# Shaping a minibinder against 5-keto-4-deoxy-D-glucarate aldolase

The target is 5-keto-4-deoxy-D-glucarate aldolase from Achromobacter.

Target sequence: MTTSRGGDGQSSVEVGTFIKTPSAHIVEILAVAGLDFAVLDAEHAPFDFGTLDAMLIAGKAAGLPLFVRVPDFQPSTLLRSLDLGAAGVLVPHVDTPEDARNVVARCRYKAGVRGYSGGSRSSGYGEKGMLAAVADAESVQIMCQIESIEAVDNTRAIAATQGVDGIFVGRADLALSMGLADSQHPDVLKATERAIAAGVSQGKRIGVVASSLEERKRYSDLGATWFLHGSDQSLLKQAARALVRA

Starting binder sequence: SEEGKKEIEDEVISNMQARAYEYYMKALKEGNTEEAEMFFRVMKEIAQIAKKRGLLLPNQDEILNS

Here is the predicted structure of the unmutated complex.
């Protein structure tokens, strides 16, 4: 059964959250709750690879697409996340189209530099075969974070980069790069809208954070379709505090 | 709801405190004096915002008093 959210019924938005608690059960719970995806935040959360592995297994079993927000885009960082079977990556600090090309190359075997291993989950533990694994790598989703003014100015070129599936505007880090303490500062919001417009112009998936349904609607009207509402931790805390105040 | 919005916004403020500190320390390590001064100012401003919301991270008191 397919339902539309945040739109008028012609398009659908994807609703997800960050996961910061190192637990496979959180992944299963969020899948039951009906999220369209989730992002394992390996940039800011205390995940070792064993924990990340277990969470990715849970996502596959529950049918919840899991992206990994990687801490950097070094070849080994991207390779390890993808070999564990992530549906995609959310890549921080992509400032230039050259950065975007490097990210794509590091995520691909064909016309890329990703090292092949037949023994990983992404290769079916030796049963998928090299040609199928190479083909499947082409479907891994690559989301580039836009979180500096340089990146905002380059968003059209980043989004146009072959192999980039979308952009994600990281307003908090964008504010910091602009010397601003508030991610809701008018200049940050204007820069965000510039980046969104540039990504829309290239027909790419546009991701943003949203703190409310009202904010989600506002950005949906501008063309965003991929929304992160808080994290498992903030959502849980919100629900628990509602019980205390009842 | 307003409660849910607050929890998400507070999470953002807490994350920005930690990131501003990281950027400040990186700028210092790289000898980038102009960036270090900028991030120190931003870090102090975020700490003031965080203190008003009860979100001040450990060791940020020193920033407010400098």
């Amino acid at each position: 059964m397919t339902t539309s959210r945040g739109g008028d019924g012609q398009s659908s938005v994807e609703v997800g959250t960050f996961i910061k608690t190192p637990s496979a059960h959180i992944v299963e719970i969020l899948a039951v709750a009906g999220l369209d995806f989730a992002v394992l935040d390996a940039e800011h959360a205390p995940f070792d690879f064993g924990t990340l592995d277990a969470m990715l297994i849970a996502g596959k079993a529950a049918g919840l697409p899991l992206f990994v927000r990687v801490p950097d885009f070094q070849p080994s960082t991207l390779l390890r996340s993808l070999d564990l079977g992530a549906a995609g990556v959310l890549v921080p600090h992509v400032d230039t189209p050259e950065d975007a090309r490097n990210v794509v190359a590091r995520c691909r075997y064909k016309a890329g530099v990703r090292g092949y291993s037949g023994g990983s989950r992404s290769s079916g533990y030796g049963e998928k075969g090299m040609l199928a694994a190479v083909a499947d790598a082409e479907s891994v989703q690559i989301m580039c974070q836009i979180e500096s003014i340089e990146a905002v100015d380059n968003t059209r070129a980043i989004a146009a980069t072959q192999g980039v599936d979308g952009i994600f505007v990281g307003r908090a880090d964008l504010a910091l790069s602009m010397g601003l303490a508030d991610s809701q500062h008018p200049d940050v919001l204007k820069a965000t809208e510039r980046a969104i417009a540039a990504g829309v112009s290239q027909g790419k998936r546009i991701g943003v954070v949203a703190s409310s349904l009202e904010e989600r609607k506002r950005y949906s009207d501008l063309g965003a379709t991929w929304f992160l509402h808080g994290s498992d931790q903030s959502l849980l805390k919100q629900a628990a505090r509602a019980l205390v105040r009842a | 709801s307003e409660e849910g919005k607050k929890e998400i916004e507070d999470e953002v403020i807490s994350n920005m405190q930690a990131r501003a500190y990281e950027y400040y320390m990186k700028a210092l390590k790289e000898g980038n004096t102009e960036e270090a001064e900028m991030f120190f100012r931003v870090m102090k401003e975020i700490a003031q915002i965080a203190k008003k919301r009860g979100l001040l991270l450990p060791n940020q008191d020193e920033i407010l008093n400098s």

All structures and effects on binding described here are computed, not measured.

## The surface around target Leu176

Trial 1 makes the swaps M16A and R41V in the starting binder, the first template, and predicted affinity is much lower. Binder Met16 rests against target Ala172, Leu176 and Ala181, while binder Arg41 hydrogen-bonds to the backbone of target Gly179. The variant cannot be placed reliably, but alanine probably leaves a gap, and valine's side chain cannot donate that bond.

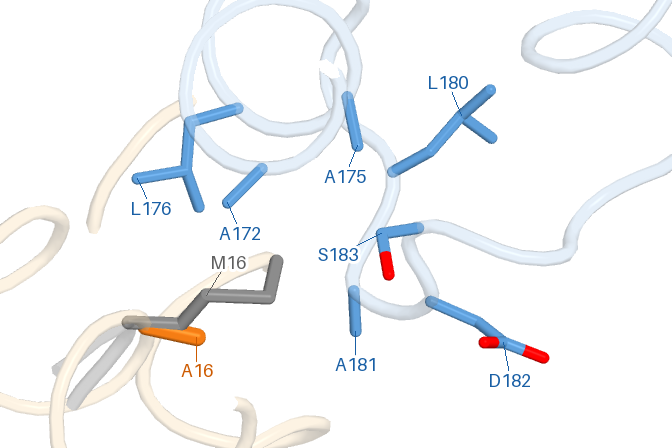
M16A overlaid on the template's pose near target Ala172, Leu176 and Ala181, with the old side chain gray, the new one orange and target residues blue. Dashes in these pictures mark polar contacts in a single prediction; the discussion ignores those that don't recur across predictions.

Trial 2 combines R19L, Y23N and M38Y and is predicted to be severely damaging. Binder Arg19 forms salt bridges with target Glu43 and Asp173, binder Tyr23 hydrogen-bonds to target His93 and Asp173, and binder Met38 lies against target Gly179. No dependable complex emerges, plausibly because leucine and the short asparagine cannot sustain this polar network.

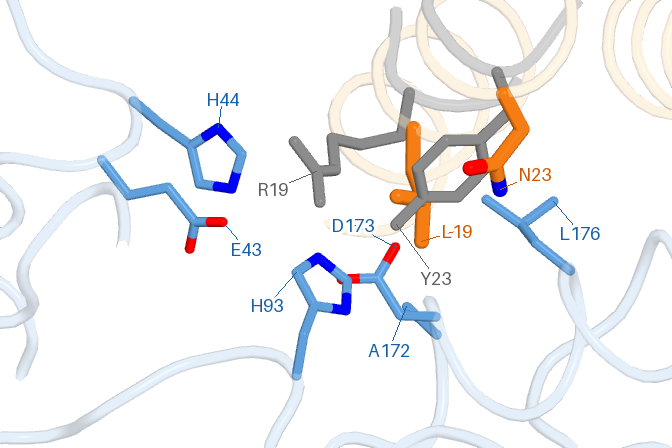
R19L and Y23N overlaid on the template's pose near target Glu43, His93 and Asp173.

## The N-terminal half of helix 1

With G4K, I8P and I49L, trial 3 has far lower predicted affinity. Binder Gly4 and Ile49 only graze the target, whereas Ile8 fits against target Ser211 and Gly230. The variant's position is uncertain. Proline, which interrupts a helix's backbone hydrogen bonds, is the likeliest cause, though it is not tested alone.

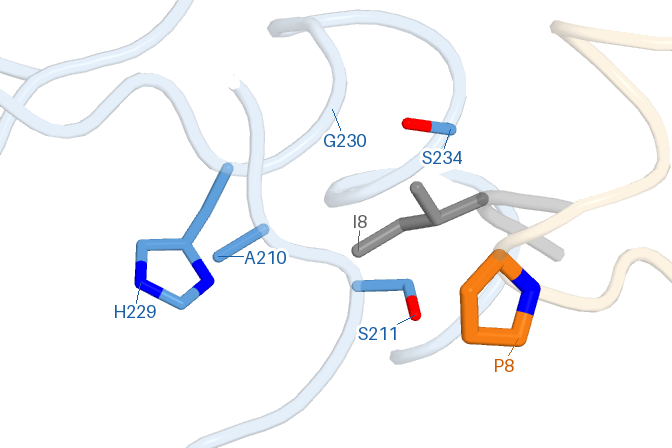
I8P overlaid on the template's pose near target Ser211, His229 and Gly230.

Trial 4 pairs G4A with V12E and is predicted to be advantageous. Both original residues make only glancing contact. Binder Ala4 now sits against target Gln238, and binder Glu12 reaches along target Ala172 and hydrogen-bonds to Ser183, although binder Glu3 slips away from target Arg245. The added contacts and alanine's preference for helices may both help. This variant becomes the template.

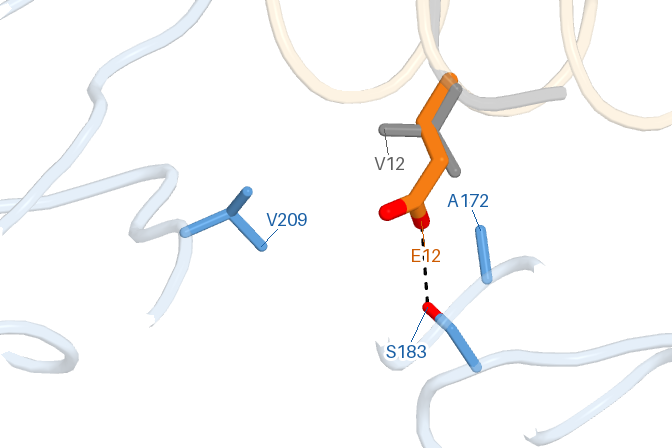
V12E beside target Ala172, Ser183 and Val209.

In trial 5, E3V and E11R lower predicted affinity sharply. Binder Glu3 is now peripheral, but Glu11 forms a salt bridge with target Lys20 and hydrogen bonds with target Ser231 and Ser234. The variant has no trustworthy placement; arginine would presumably repel the lysine and could not accept those bonds.

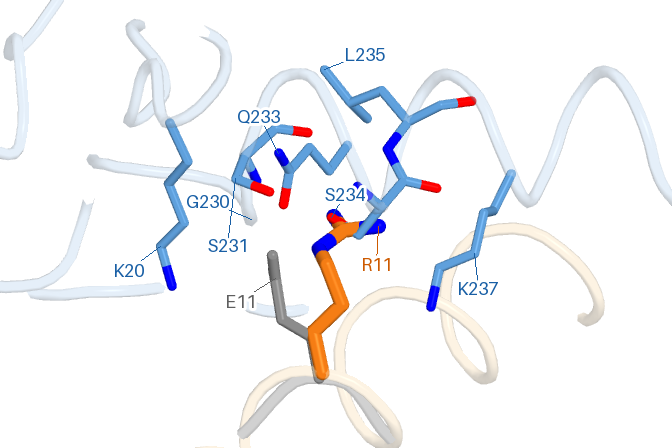
E11R overlaid on the template's pose near target Lys20, Ser231 and Ser234.

Trial 6, carrying E3S, E7Q and A20L, is predicted to be highly damaging. Binder Glu7 lies along a target helix and pairs with its Arg241, while binder Glu3 and Ala20 make little contact. The new arrangement is unresolved, but glutamine lacks the charge for that salt bridge, and leucine may crowd target Leu176.

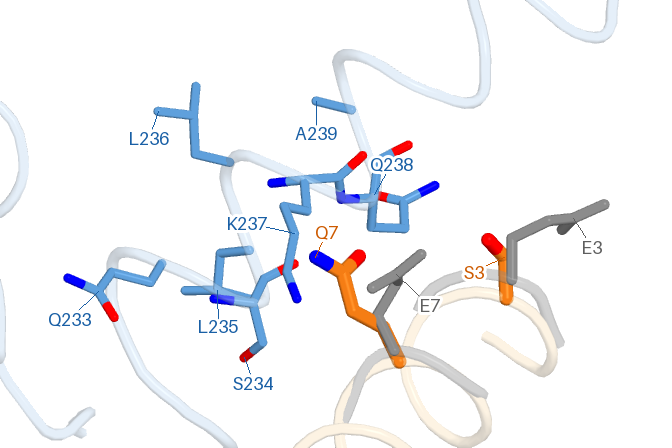
E7Q and E3S overlaid on the template's pose near target Ser234, Lys237 and Gln238.

## The loop around target Gly179

Trial 7 introduces M16H and V42Q, and predicted affinity is lower. Binder His16 keeps methionine's contacts with target Ala172 and Leu176, adds Ala175 and Ala181, and hydrogen-bonds to the Leu180 backbone. Binder Gln42 also touches more of the target than valine does. Elsewhere, however, binder Glu12 and Tyr23 lose their hydrogen bonds to target Ser183 and Asp173. Those losses, and the cost of burying polar groups on a greasy surface, may outweigh the gains.

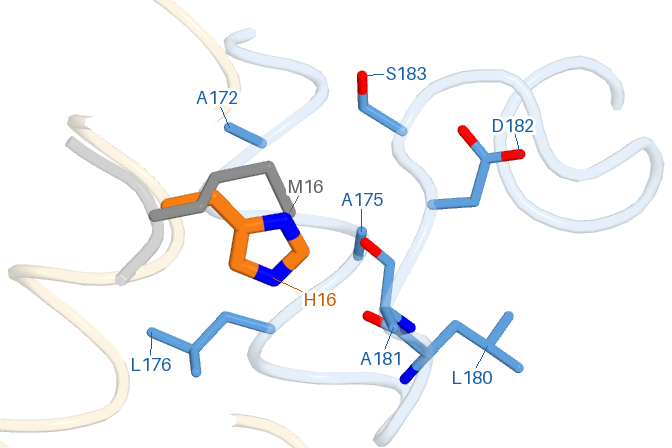
M16H among target Ala172, Ala175, Leu176, Leu180 and Ala181.

The swaps A20R and M38Y in trial 8 are predicted to be strongly damaging. Binder Ala20 just brushes target Leu176, and binder Met38 meets target Gly179. Bulkier residues may not fit here, but without a credible model of the complex, neither swap can be singled out.

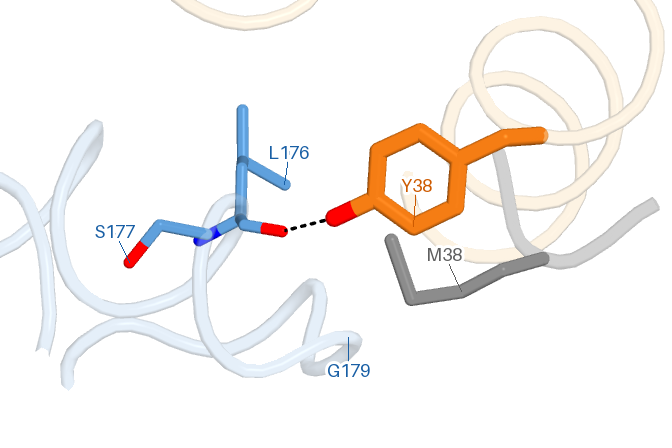
M38Y beside target Leu176, Ser177 and Gly179.

Trial 9 brings together E11I, E12Q and M38F, and predicted affinity falls steeply. The new contacts cannot be read with confidence. Isoleucine cannot reproduce binder Glu11's bonds to target Lys20, Ser231 and Ser234, which offers one explanation, although the other swaps may also disturb contacts with target Ser183 and Gly179.

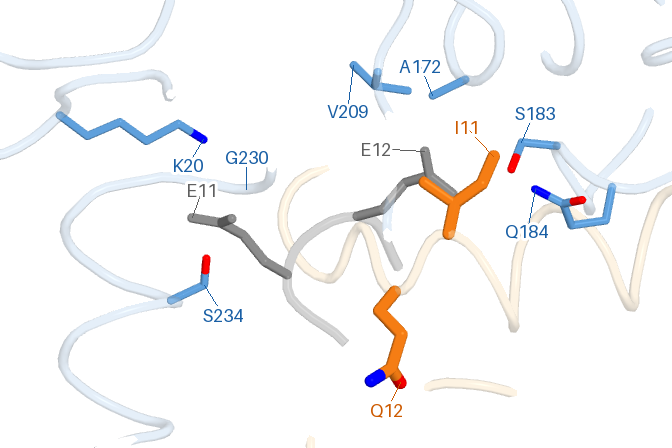
E11I and E12Q overlaid on the template's pose near target Lys20, Ser183 and Ser234.

## The charged side chains of helix 1

For E7D with R19M, trial 10 gives lower predicted affinity. Binder Asp7 retains the salt bridge to target Arg241 but covers less of that helix than glutamate. Binder Met19 spreads over target His44, Ala172, Asp173 and Leu176, yet gives up arginine's salt bridge to Asp173. A restored pairing between binder Glu3 and target Arg245 apparently does not compensate.

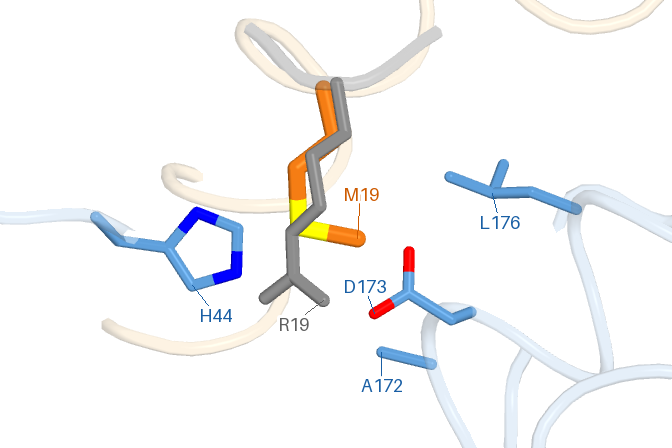
R19M among target His44, Ala172, Asp173 and Leu176.

Trial 11 makes E7H, E9G and E45D, a set predicted to be damaging. Binder His7 trades the salt bridge with target Arg241 for a hydrogen bond, Gly9 makes no lasting contact, and position 45 stays marginal. Binder Ala4 and Lys5 also lose their packing, suggesting that the helix end loosens, perhaps encouraged by flexible glycine.

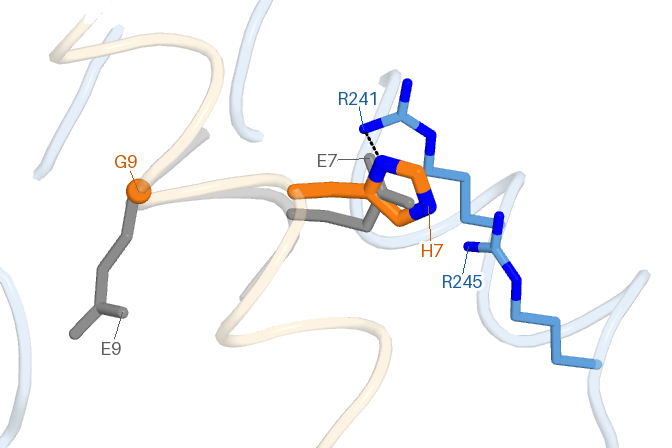
E7H and E9G near target Arg241 and Arg245, with the template overlaid on the variant's pose.

In trial 12, E12F and M38Q leave predicted affinity much lower. Phenylalanine cannot make binder Glu12's hydrogen bond to target Ser183 and may be too large beside Ala172. Since the starting valine also lacks that bond, bulk or the accompanying swap may matter more. The modelled complex is too uncertain to decide.

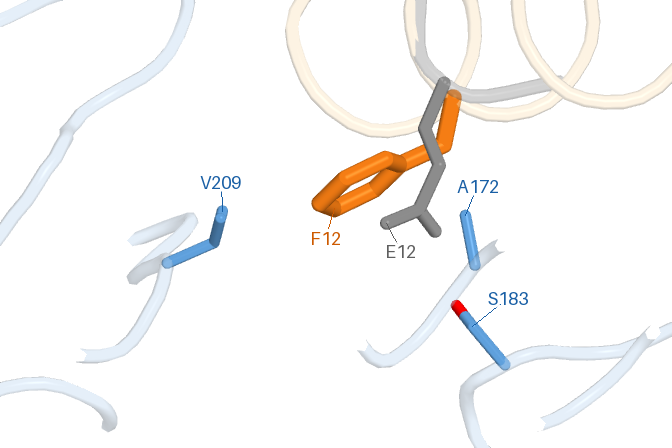
E12F beside target Ala172, Ser183 and Val209.

Trial 13 combines N15E, M38K and L56K and is predicted to be strongly advantageous. Where binder Asn15 only skims target Lys20, Glu15 forms a salt bridge with it. Binder Lys38 touches target Gly179 less than methionine does, and loop position 56 has no stable contact before or after. Binder Glu9 gains a hydrogen bond to target Ser211 and binder Met16 regains target Ala181, while binder Tyr23 loses its bond to target Asp173. The new charge pair is a plausible cause, but no variant isolates it. All three swaps enter the template.

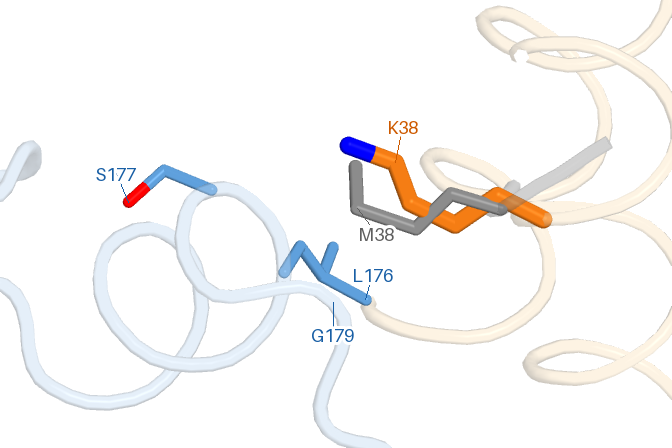
M38K beside target Leu176, Ser177 and Gly179.

## Nonpolar contacts along both helices

Trial 14, with A4L and E45R, is predicted to be tolerated, leaving affinity about unchanged. Binder Leu4 keeps alanine's contact with target Gln238 and adds Leu235, while binder position 45 still only grazes target Ala181. The extra packing brings no evident benefit, and the template is retained.

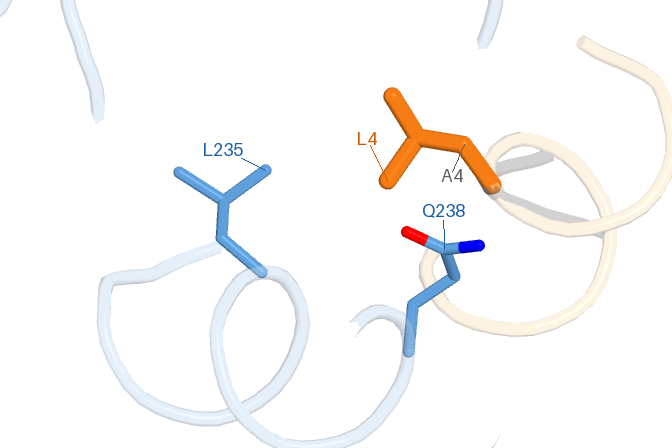
A4L beside target Leu235 and Gln238.

With I8L, M16I and I46L in trial 15, predicted affinity is far lower. Binder Ile8 nestles against target Ser211, His229 and Gly230, while binder Met16 and Ile46 converge on target Ala181. All three swaps preserve hydrophobicity, yet no convincing complex results, suggesting that side-chain shape matters at one or more of these positions.

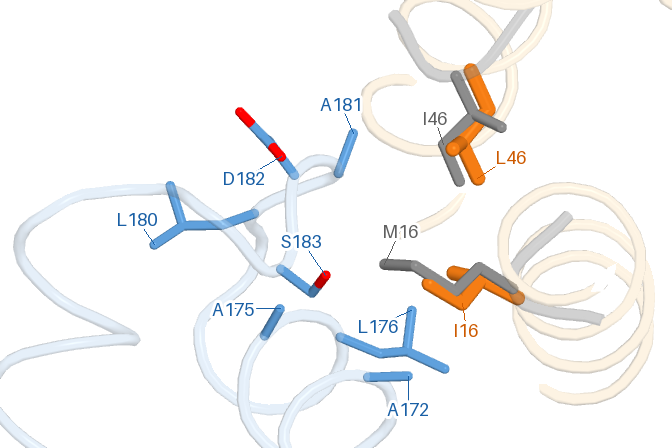
M16I and I46L near target Ala172, Leu176 and Ala181.

## The interface as a whole

The best design comes from trial 13. It carries G4A, V12E, N15E, M38K and L56K, and its predicted affinity is much higher than the starting binder's.

Final binder sequence: SEEAKKEIEDEEISEMQARAYEYYMKALKEGNTEEAEKFFRVMKEIAQIAKKRGLKLPNQDEILNS

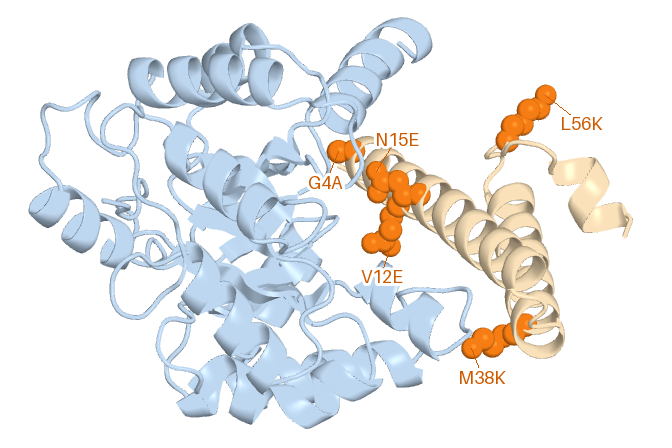
The final complex, with the target pale blue, the binder pale orange and side chains that differ from the start as orange spheres.

The predictions favor an acidic face on helix 1. Binder Glu7 and Glu15 pair with target Arg241 and Lys20. Binder Glu9 hydrogen-bonds to target Ser211, Glu11 to target Ser231 and Ser234, and Glu12 to target Ser183. Further along, binder Arg19 supplies a positive charge for target Asp173.

They also favor closely fitted nonpolar surfaces: binder Ile8 beside target Gly230, Met16 across target Ala172, Leu176 and Ala181, Tyr23 and Phe39 on target Leu176, and Val42, Ile46 and Ile49 around target Ala181. Binder positions 4 and 45 appear more permissive.

Because every trial changes several residues, the cautions are inferences. The predictions disfavor removing the charges at binder positions 7, 11 and 19, placing proline within helix 1, adding bulk at 20 or aromatic rings at 12 and 38, and replacing Met16 with a smaller, polar or branched side chain.